Target, a MazZ domain-containing dATP/dGTP diphosphohydrolase from Bacteroidota: MDIIALEKERLEWSLRTFTEATPMGSLQKAKEEIREIEEDITKNIKNPVEYADAIMCIFDVAARMGISAEEVMIAYEEKLTINMKRTWKKNSNNSYSHIKS

Starting nanobody: QVQLQESGGGLVQAGGSLRLSCAASGRTSNITIMGWFRQAPGKEREFVAAVLWRSGNAYNADSVKGRFTISRDNAKNTVSLQMNSLKPEDTAVYYCAAIALIEGIGDSNTYWGQGTQVTVSS

Modelled complex:
Amino acid sequence: MDIIALEKERLEWSLRTFTEATPMGSLQKAKEEIREIEEDITKNIKNPVEYADAIMCIFDVAARMGISAEEVMIAYEEKLTINMKRTWKKNSNNSYSHIKS
Amino acid sequence: QVQLQESGGGLVQAGGSLRLSCAASGRTSNITIMGWFRQAPGKEREFVAAVLWRSGNAYNADSVKGRFTISRDNAKNTVSLQMNSLKPEDTAVYYCAAIALIEGIGDSNTYWGQGTQVTVSS
């Protein structure tokens, strides 16, 4: 099952079930799921559920802003291509930032 | 502030068709989603269909899938619901709904029309 088809099902369910949900409400839920991912990392727990939850929340934020899953994935592909051509440096917190031209 | 006005309801025999229309006015540039809900006597309001305003991607409840088609016209700020193969179970008041961003707040509100009656006789 592809992500576009899954998102069609998820949004239909979300619109039907959560008639008063808002973009900011879904974003707060996404922050909660990211915090749960942090907890799993700290405890060395390898469970994909929290990652799926976070992904679903982010797609819901986009949808309620009027941005389709298809548009998100198009932007994903474009951004990936751009990032692969960049030069990156490591930050002190072990993340990476691109070096601006 | 968005105002919604439904039209197109009426009486039709089972197997027939109706087309509902909903015109949005006011601060329509902030609309992100429009759609339809319905409420039959003695029942809770239920989702029927919605469309993402910019893309036109449509979403339908299982009970109407294959029979109802939602579409939108961005230039006229109008959403339509083509209802085919109507059944007595489709009898309800149909409400247009719009989700619109609230300028300066970064969140949204849901706006509702007054409703239009659809009655399907056997």

The target site comprised helical residues (Lys8, Leu11, Glu12, Leu15, Arg16, Pro23, Met24, Ala63 to Met65, Glu70 and Glu71) and two loop segments (Thr19 to Thr22 and Gly66 to Ser68). All structures and binding changes were computed from modelled interfaces rather than measured. Numbering runs sequentially along each chain, not by an antibody scheme. Each variant was compared with its parent, the best design up to that point.

## Variant 1

With Thr32Val and Ile33Tyr in CDR1 and Asp107Gly and Ser108Leu in CDR3, the nanobody was predicted to bind more weakly. Neither it nor the starting design could be placed reliably on the target, so contacts offered no explanation. The edits were dropped.

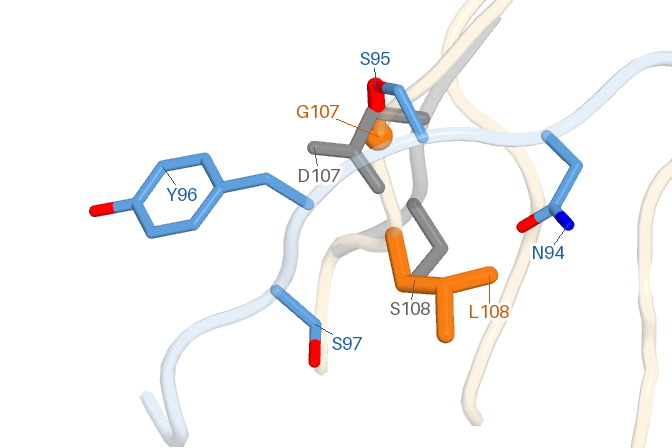
Asp107Gly and Ser108Leu near target Asn94 to Ser97, with the parent overlaid on the new pose (old side chains gray, new ones orange, target residues blue). Here and below, any dashes link polar atoms that lie close in one sampled model; only those that persist from model to model count as bonds in the text.

## Variant 2

Arg54His and Tyr59Leu in CDR2, with Ile99Val and Leu101Phe in CDR3, also gave weaker predicted binding. The pose remained uncertain, leaving the cause unresolved, and the starting design stayed the parent.

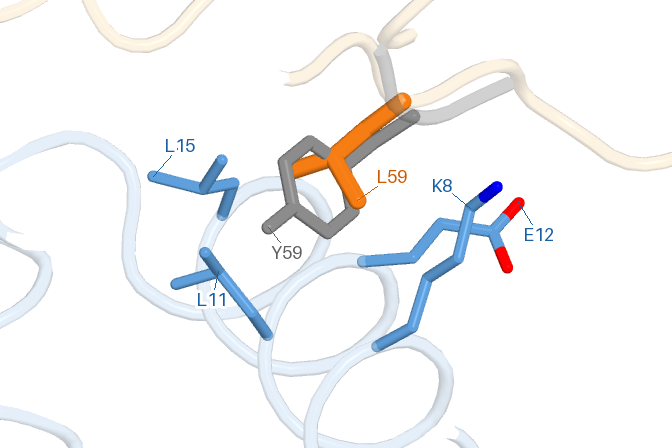
Tyr59Leu with target Lys8, Leu11, Glu12 and Leu15.

## Variant 3

The CDR2 pair Ser55Val and Tyr59Ile was predicted to bind more tightly and became the parent. A credible pose emerged, with binder Ile59 against target Leu11 and Glu12, and binder Val55 grazing target Ser68 and Glu71. A compact hydrophobic side chain plausibly suited the leucine on that helix, although neither edit was tested alone.

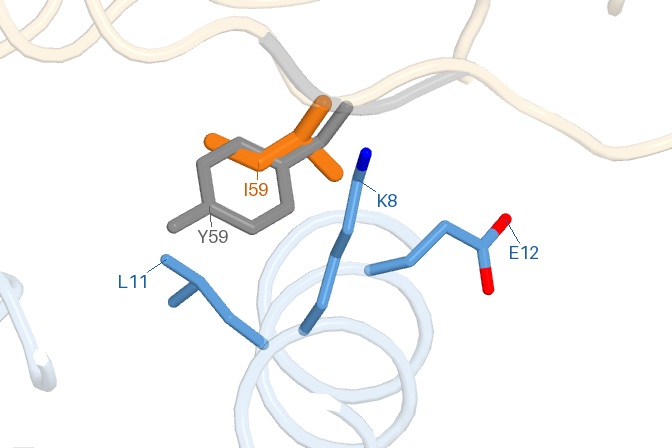
Tyr59Ile with target Lys8, Leu11 and Glu12.

## Variant 4

Ile33Asn in CDR1 was predicted to bind much more weakly and was discarded. The isoleucine had only brushed target Leu15, Ala63 and Arg64, yet without it the pose became unreliable. A polar amide may have been poorly tolerated beside these largely nonpolar surfaces.

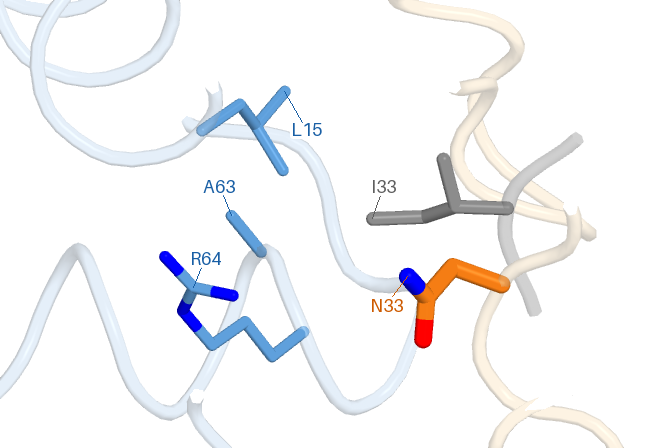
Ile33Asn with target Leu15, Ala63 and Arg64.

## Variant 5

Combining Arg54Asn in CDR2 with Ile99Leu, Gly106Pro and Thr110His in CDR3 led to tighter predicted binding, and all four were retained. Binder Leu99 rested against target Arg64, which isoleucine had scarcely reached. Where threonine had hydrogen-bonded to the target Thr19 backbone, binder His110 bonded to the backbone of target Glu20 and Ala21 and lay against Glu20. Binder Pro106, like glycine, only skimmed target Met24.

Position 54 gave up a salt bridge to target Glu71 and a hydrogen bond to target Gly66. Binder Phe47 lost contact with target Glu12, and binder Asp107 with target Thr22, while binder Ile33, Ile59 and Ser108 gained packing on target Arg64, Leu15 and Thr22, respectively. The added packing may have outweighed the losses, but no single edit could be credited.

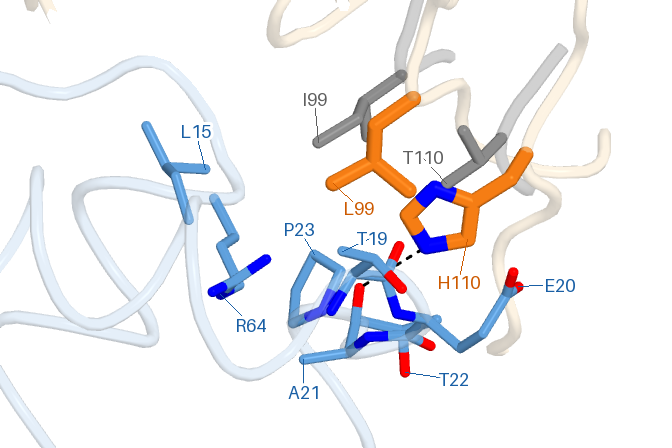
Thr110His and Ile99Leu with target Leu15, Thr19 to Pro23 and Arg64.

## Variant 6

Ser108Asp in CDR3 weakened predicted binding and was not kept. Serine had nestled against target Thr22, whereas aspartate found no lasting partner, although binder Leu101 gained contact with target Pro23. A carboxylate, costly to strip of water, perhaps preferred solvent to this loop.

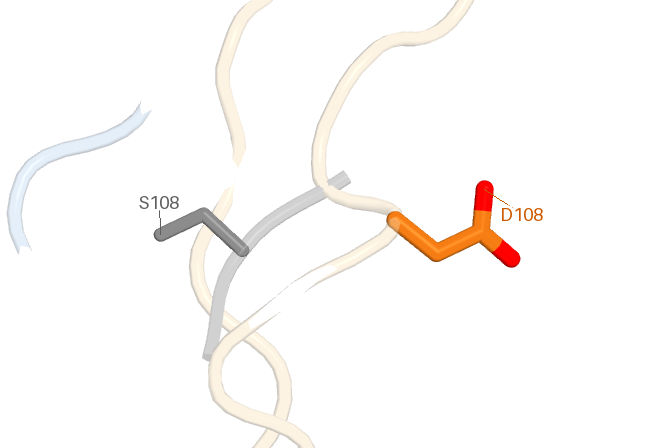
Ser108Asp, with the parent overlaid on the new pose and no target residue near enough to draw.

## Variant 7

The variant carrying Leu99Arg and His110Thr in CDR3 was predicted to bind more weakly and was set aside. Binder Arg99 hydrogen-bonded to the backbone of target Thr19 and Ala21, but brought a positive charge near target Arg64, where leucine had packed. Binder Thr110 kept none of histidine's contacts. Either effect may have outweighed gains elsewhere, including those of binder Asn54 with target Ile67 and binder Asn57 with target Ser68.

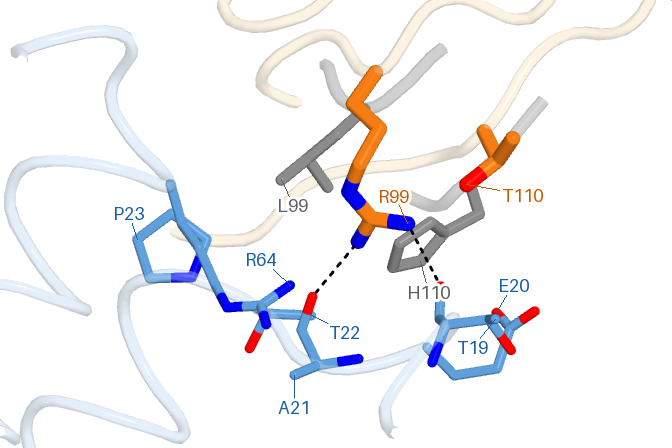
Leu99Arg and His110Thr with target Thr19 to Pro23 and Arg64.

## Variant 8

Ile59Asn in CDR2 and Ser108Thr in CDR3 together gave much weaker predicted binding and no dependable pose, so both were dropped. In the parent, these positions had covered target Leu11, Glu12 and Leu15, and target Thr22, respectively. Setting an amide against two leucines seemed the likelier cause, though it was not isolated.

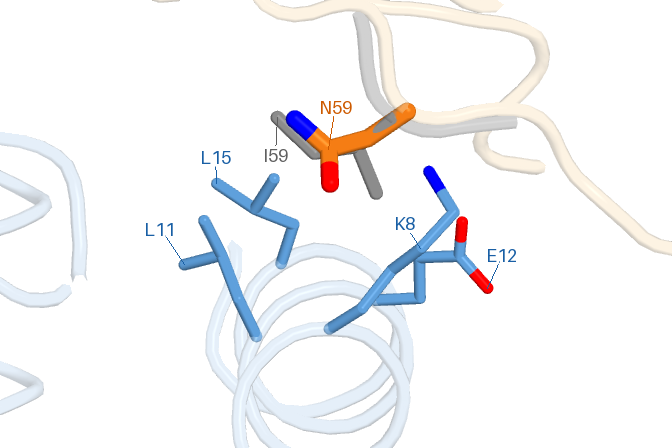
Ile59Asn with target Lys8, Leu11, Glu12 and Leu15.

## Variant 9

With Leu52Ala and Ile59Thr in CDR2 and Leu101Phe and Asp107Ser in CDR3, the nanobody was predicted to bind much more weakly. It could not be confidently placed, and the parent stood. The CDR2 edits shrank side chains that had lain against target Gly66 and Ser68 and the Leu11 helix, plausibly removing hydrophobic contact. Phenylalanine might also have crowded target Met65, which binder Leu101 had touched; binder Asp107 had held no steady contact.

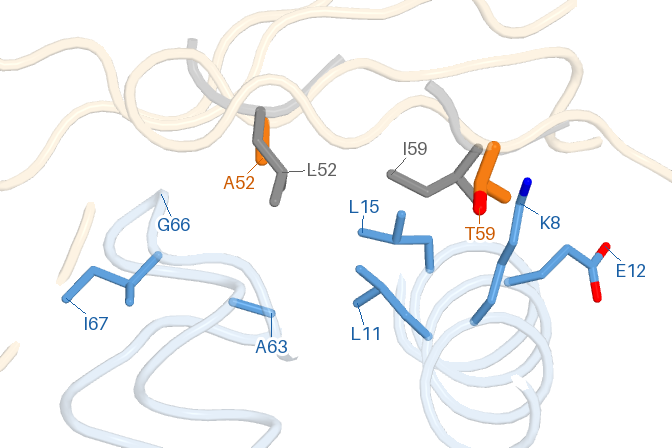
Ile59Thr and Leu52Ala overlaid on the parent's pose, with target Leu11, Leu15, Gly66 and nearby residues.

## Variant 10

Val55Gln in CDR2 was predicted to bind more tightly and was carried forward. Both side chains packed against target Glu71, but the longer, polar glutamine may have better suited this acidic neighbour. Binder Asn54 gained packing on target Ile67, and binder Asn57 a hydrogen bond to target Ser68. Both contacts had also appeared in variant 7, so they did not by themselves ensure improvement.

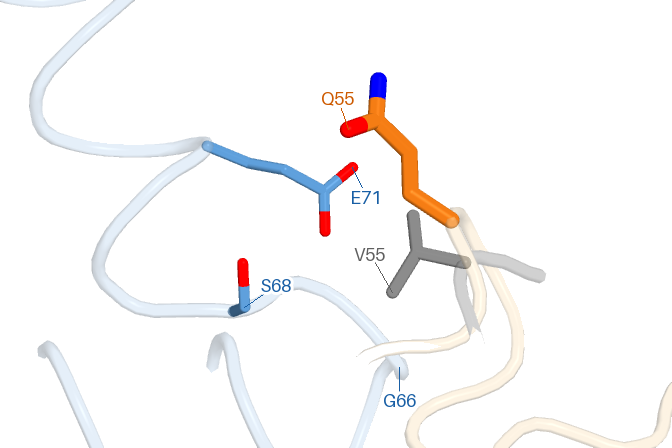
Val55Gln with target Gly66, Ser68 and Glu71.

## Variant 11

Predicted binding was much weaker with Thr32Pro in CDR1, which was rejected. Proline preserved contact with target Met65 but, having no hydrogen-bond donor, lost the bond to the target Arg64 backbone. That loss or a stiffened loop probably contributed. Binder Asn54 also left target Ile67, and relief of the like-charge approach between binder Asp62 and target Glu12 did not compensate.

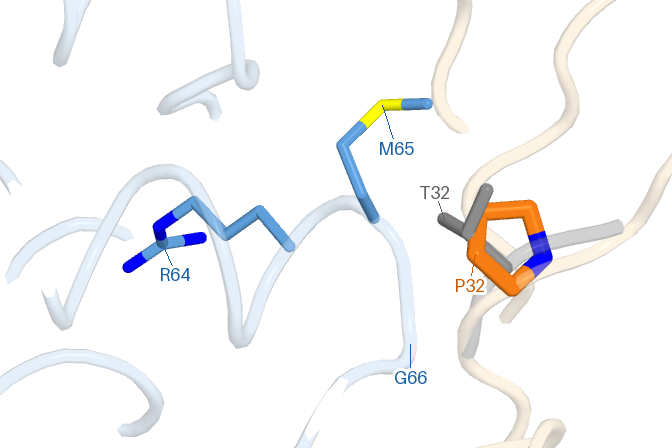
Thr32Pro with target Arg64, Met65 and Gly66.

## Variant 12

Leu99Arg and His110Thr, now on the Gln55 parent, were predicted to bind much more weakly and were discarded. No reliable pose remained. The pair removed leucine's packing on target Arg64 and histidine's hydrogen bonds to the backbone of target Thr19, Glu20 and Ala21. Charge repulsion may again have contributed, but the two effects could not be separated.

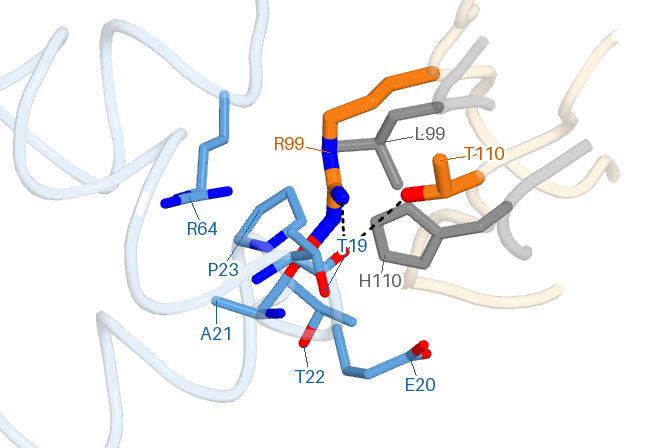
Leu99Arg and His110Thr with target Thr19 to Pro23 and Arg64.

## Variant 13

Ile59Phe in CDR2 gave weaker predicted binding, so isoleucine stayed. It had spanned target Lys8, Leu11, Glu12 and Leu15, whereas phenylalanine reached only Lys8 and Leu11. Hydrophobicity alone was apparently insufficient, with the flat ring fitting the helix less well than the branched chain.

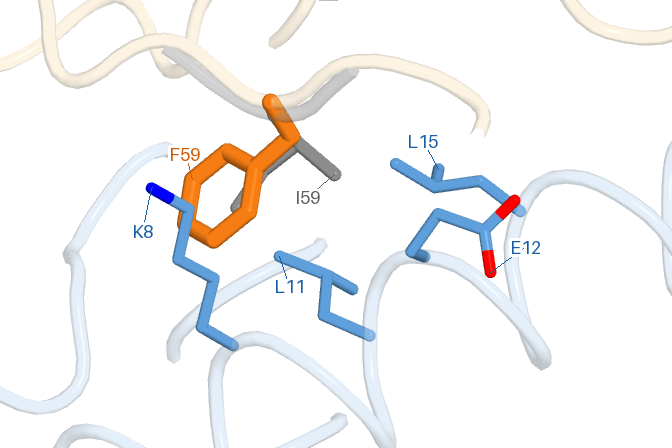
Ile59Phe with target Lys8, Leu11, Glu12 and Leu15.

## Variant 14

The CDR2 edits Asn54Arg and Gln55Asn were together predicted to bind more weakly and were not adopted. Binder Arg54 kept the backbone hydrogen bond to target Gly66 and replaced asparagine's hydrogen bond to target Glu71 with a salt bridge, but lost packing on target Ile67. Binder Asn55 still touched target Glu71. The salt bridge perhaps failed to offset the lost packing or the shorter side chain at 55.

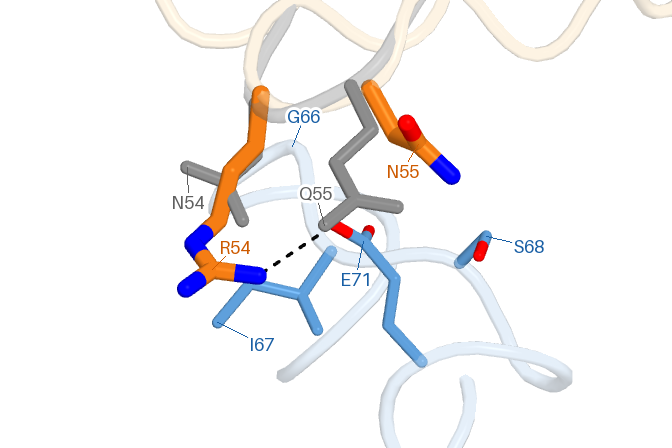
Asn54Arg and Gln55Asn with target Gly66, Ile67, Ser68 and Glu71.

## Variant 15

Asn57Pro in CDR2 weakened predicted binding and was dropped. Asparagine had packed against and hydrogen-bonded to target Ser68, which proline merely grazed. Binder Asn54 lost packing on target Ile67 and Glu71, and binder Gln55 on target Glu71, suggesting a shifted loop. Binder His110 gained contact with target Ala21.

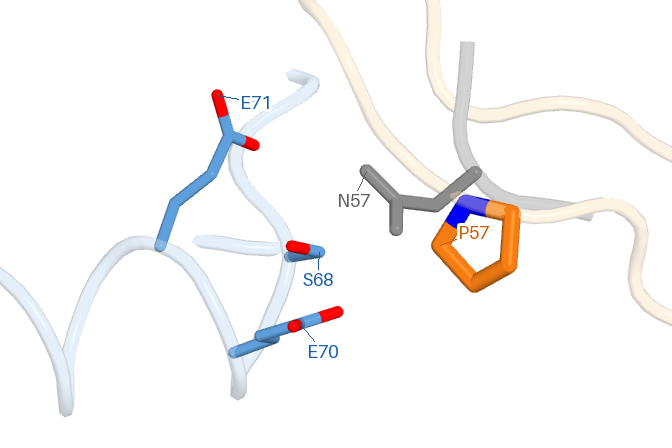
Asn57Pro with target Ser68, Glu70 and Glu71.

## Variant 16

Leu52Glu in CDR2 was predicted to bind much more weakly and was rejected. Leucine had bridged target Leu11, Gly66 and Ser68; with glutamate the pose became uncertain. Burying a charge among these uncharged residues was probably unfavourable.

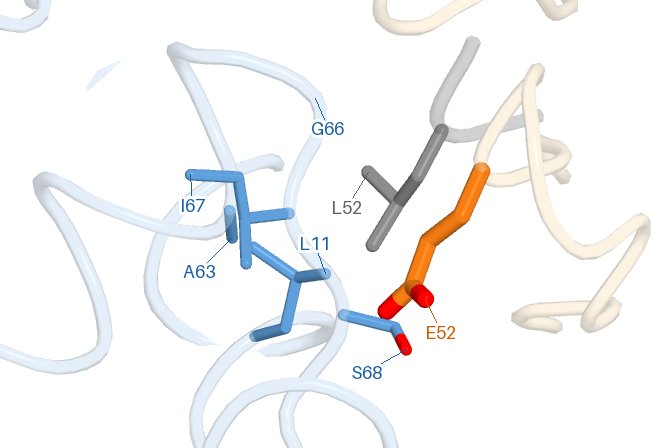
Leu52Glu with target Leu11, Ala63 and Gly66 to Ser68.

## The resulting design

Variant 10 was the best overall, carrying Arg54Asn, Ser55Gln, Tyr59Ile, Ile99Leu, Gly106Pro and Thr110His. It was predicted to bind much more tightly than the starting design, with moderate confidence in its interface.

Final sequence: QVQLQESGGGLVQAGGSLRLSCAASGRTSNITIMGWFRQAPGKEREFVAAVLWNQGNAINADSVKGRFTISRDNAKNTVSLQMNSLKPEDTAVYYCAALALIEGIPDSNHYWGQGTQVTVSS

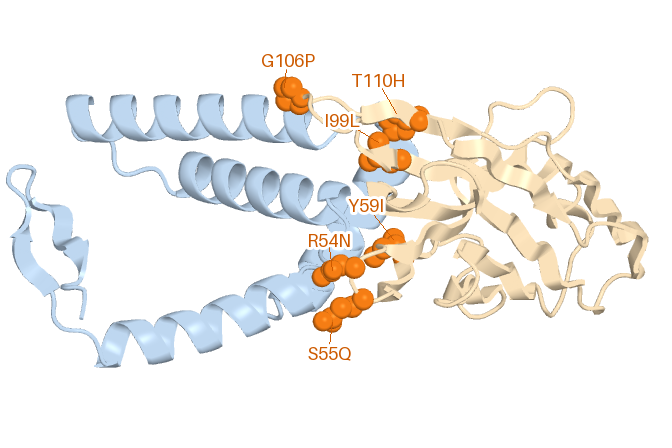
The final complex, with the target pale blue, the binder pale orange and side chains differing from the start as orange spheres.

The predictions favored aliphatic side chains at binder positions 33, 52 and 59, facing target Arg64, the Gly66 loop and the Leu11 helix, with framework Phe37 and Phe47 contacting target Thr19, Leu15 and Arg16. Around this core they favored neutral polar residues: binder Thr32 at the target Arg64 backbone, binder Asn54, Gln55 and Asn57 along target Gly66 to Glu71, and binder Ser108 at target Thr22. Binder Leu99 on target Arg64 and binder His110 on the Thr19 to Ala21 backbone were favored jointly. On the binder, the predictions argued against asparagine at 33, acids at 52 or 108, proline at 32 or 57 and phenylalanine at 59. Less certainly, because they came with other edits, they also disfavored small polar residues at 59 and arginine at 54 or 99.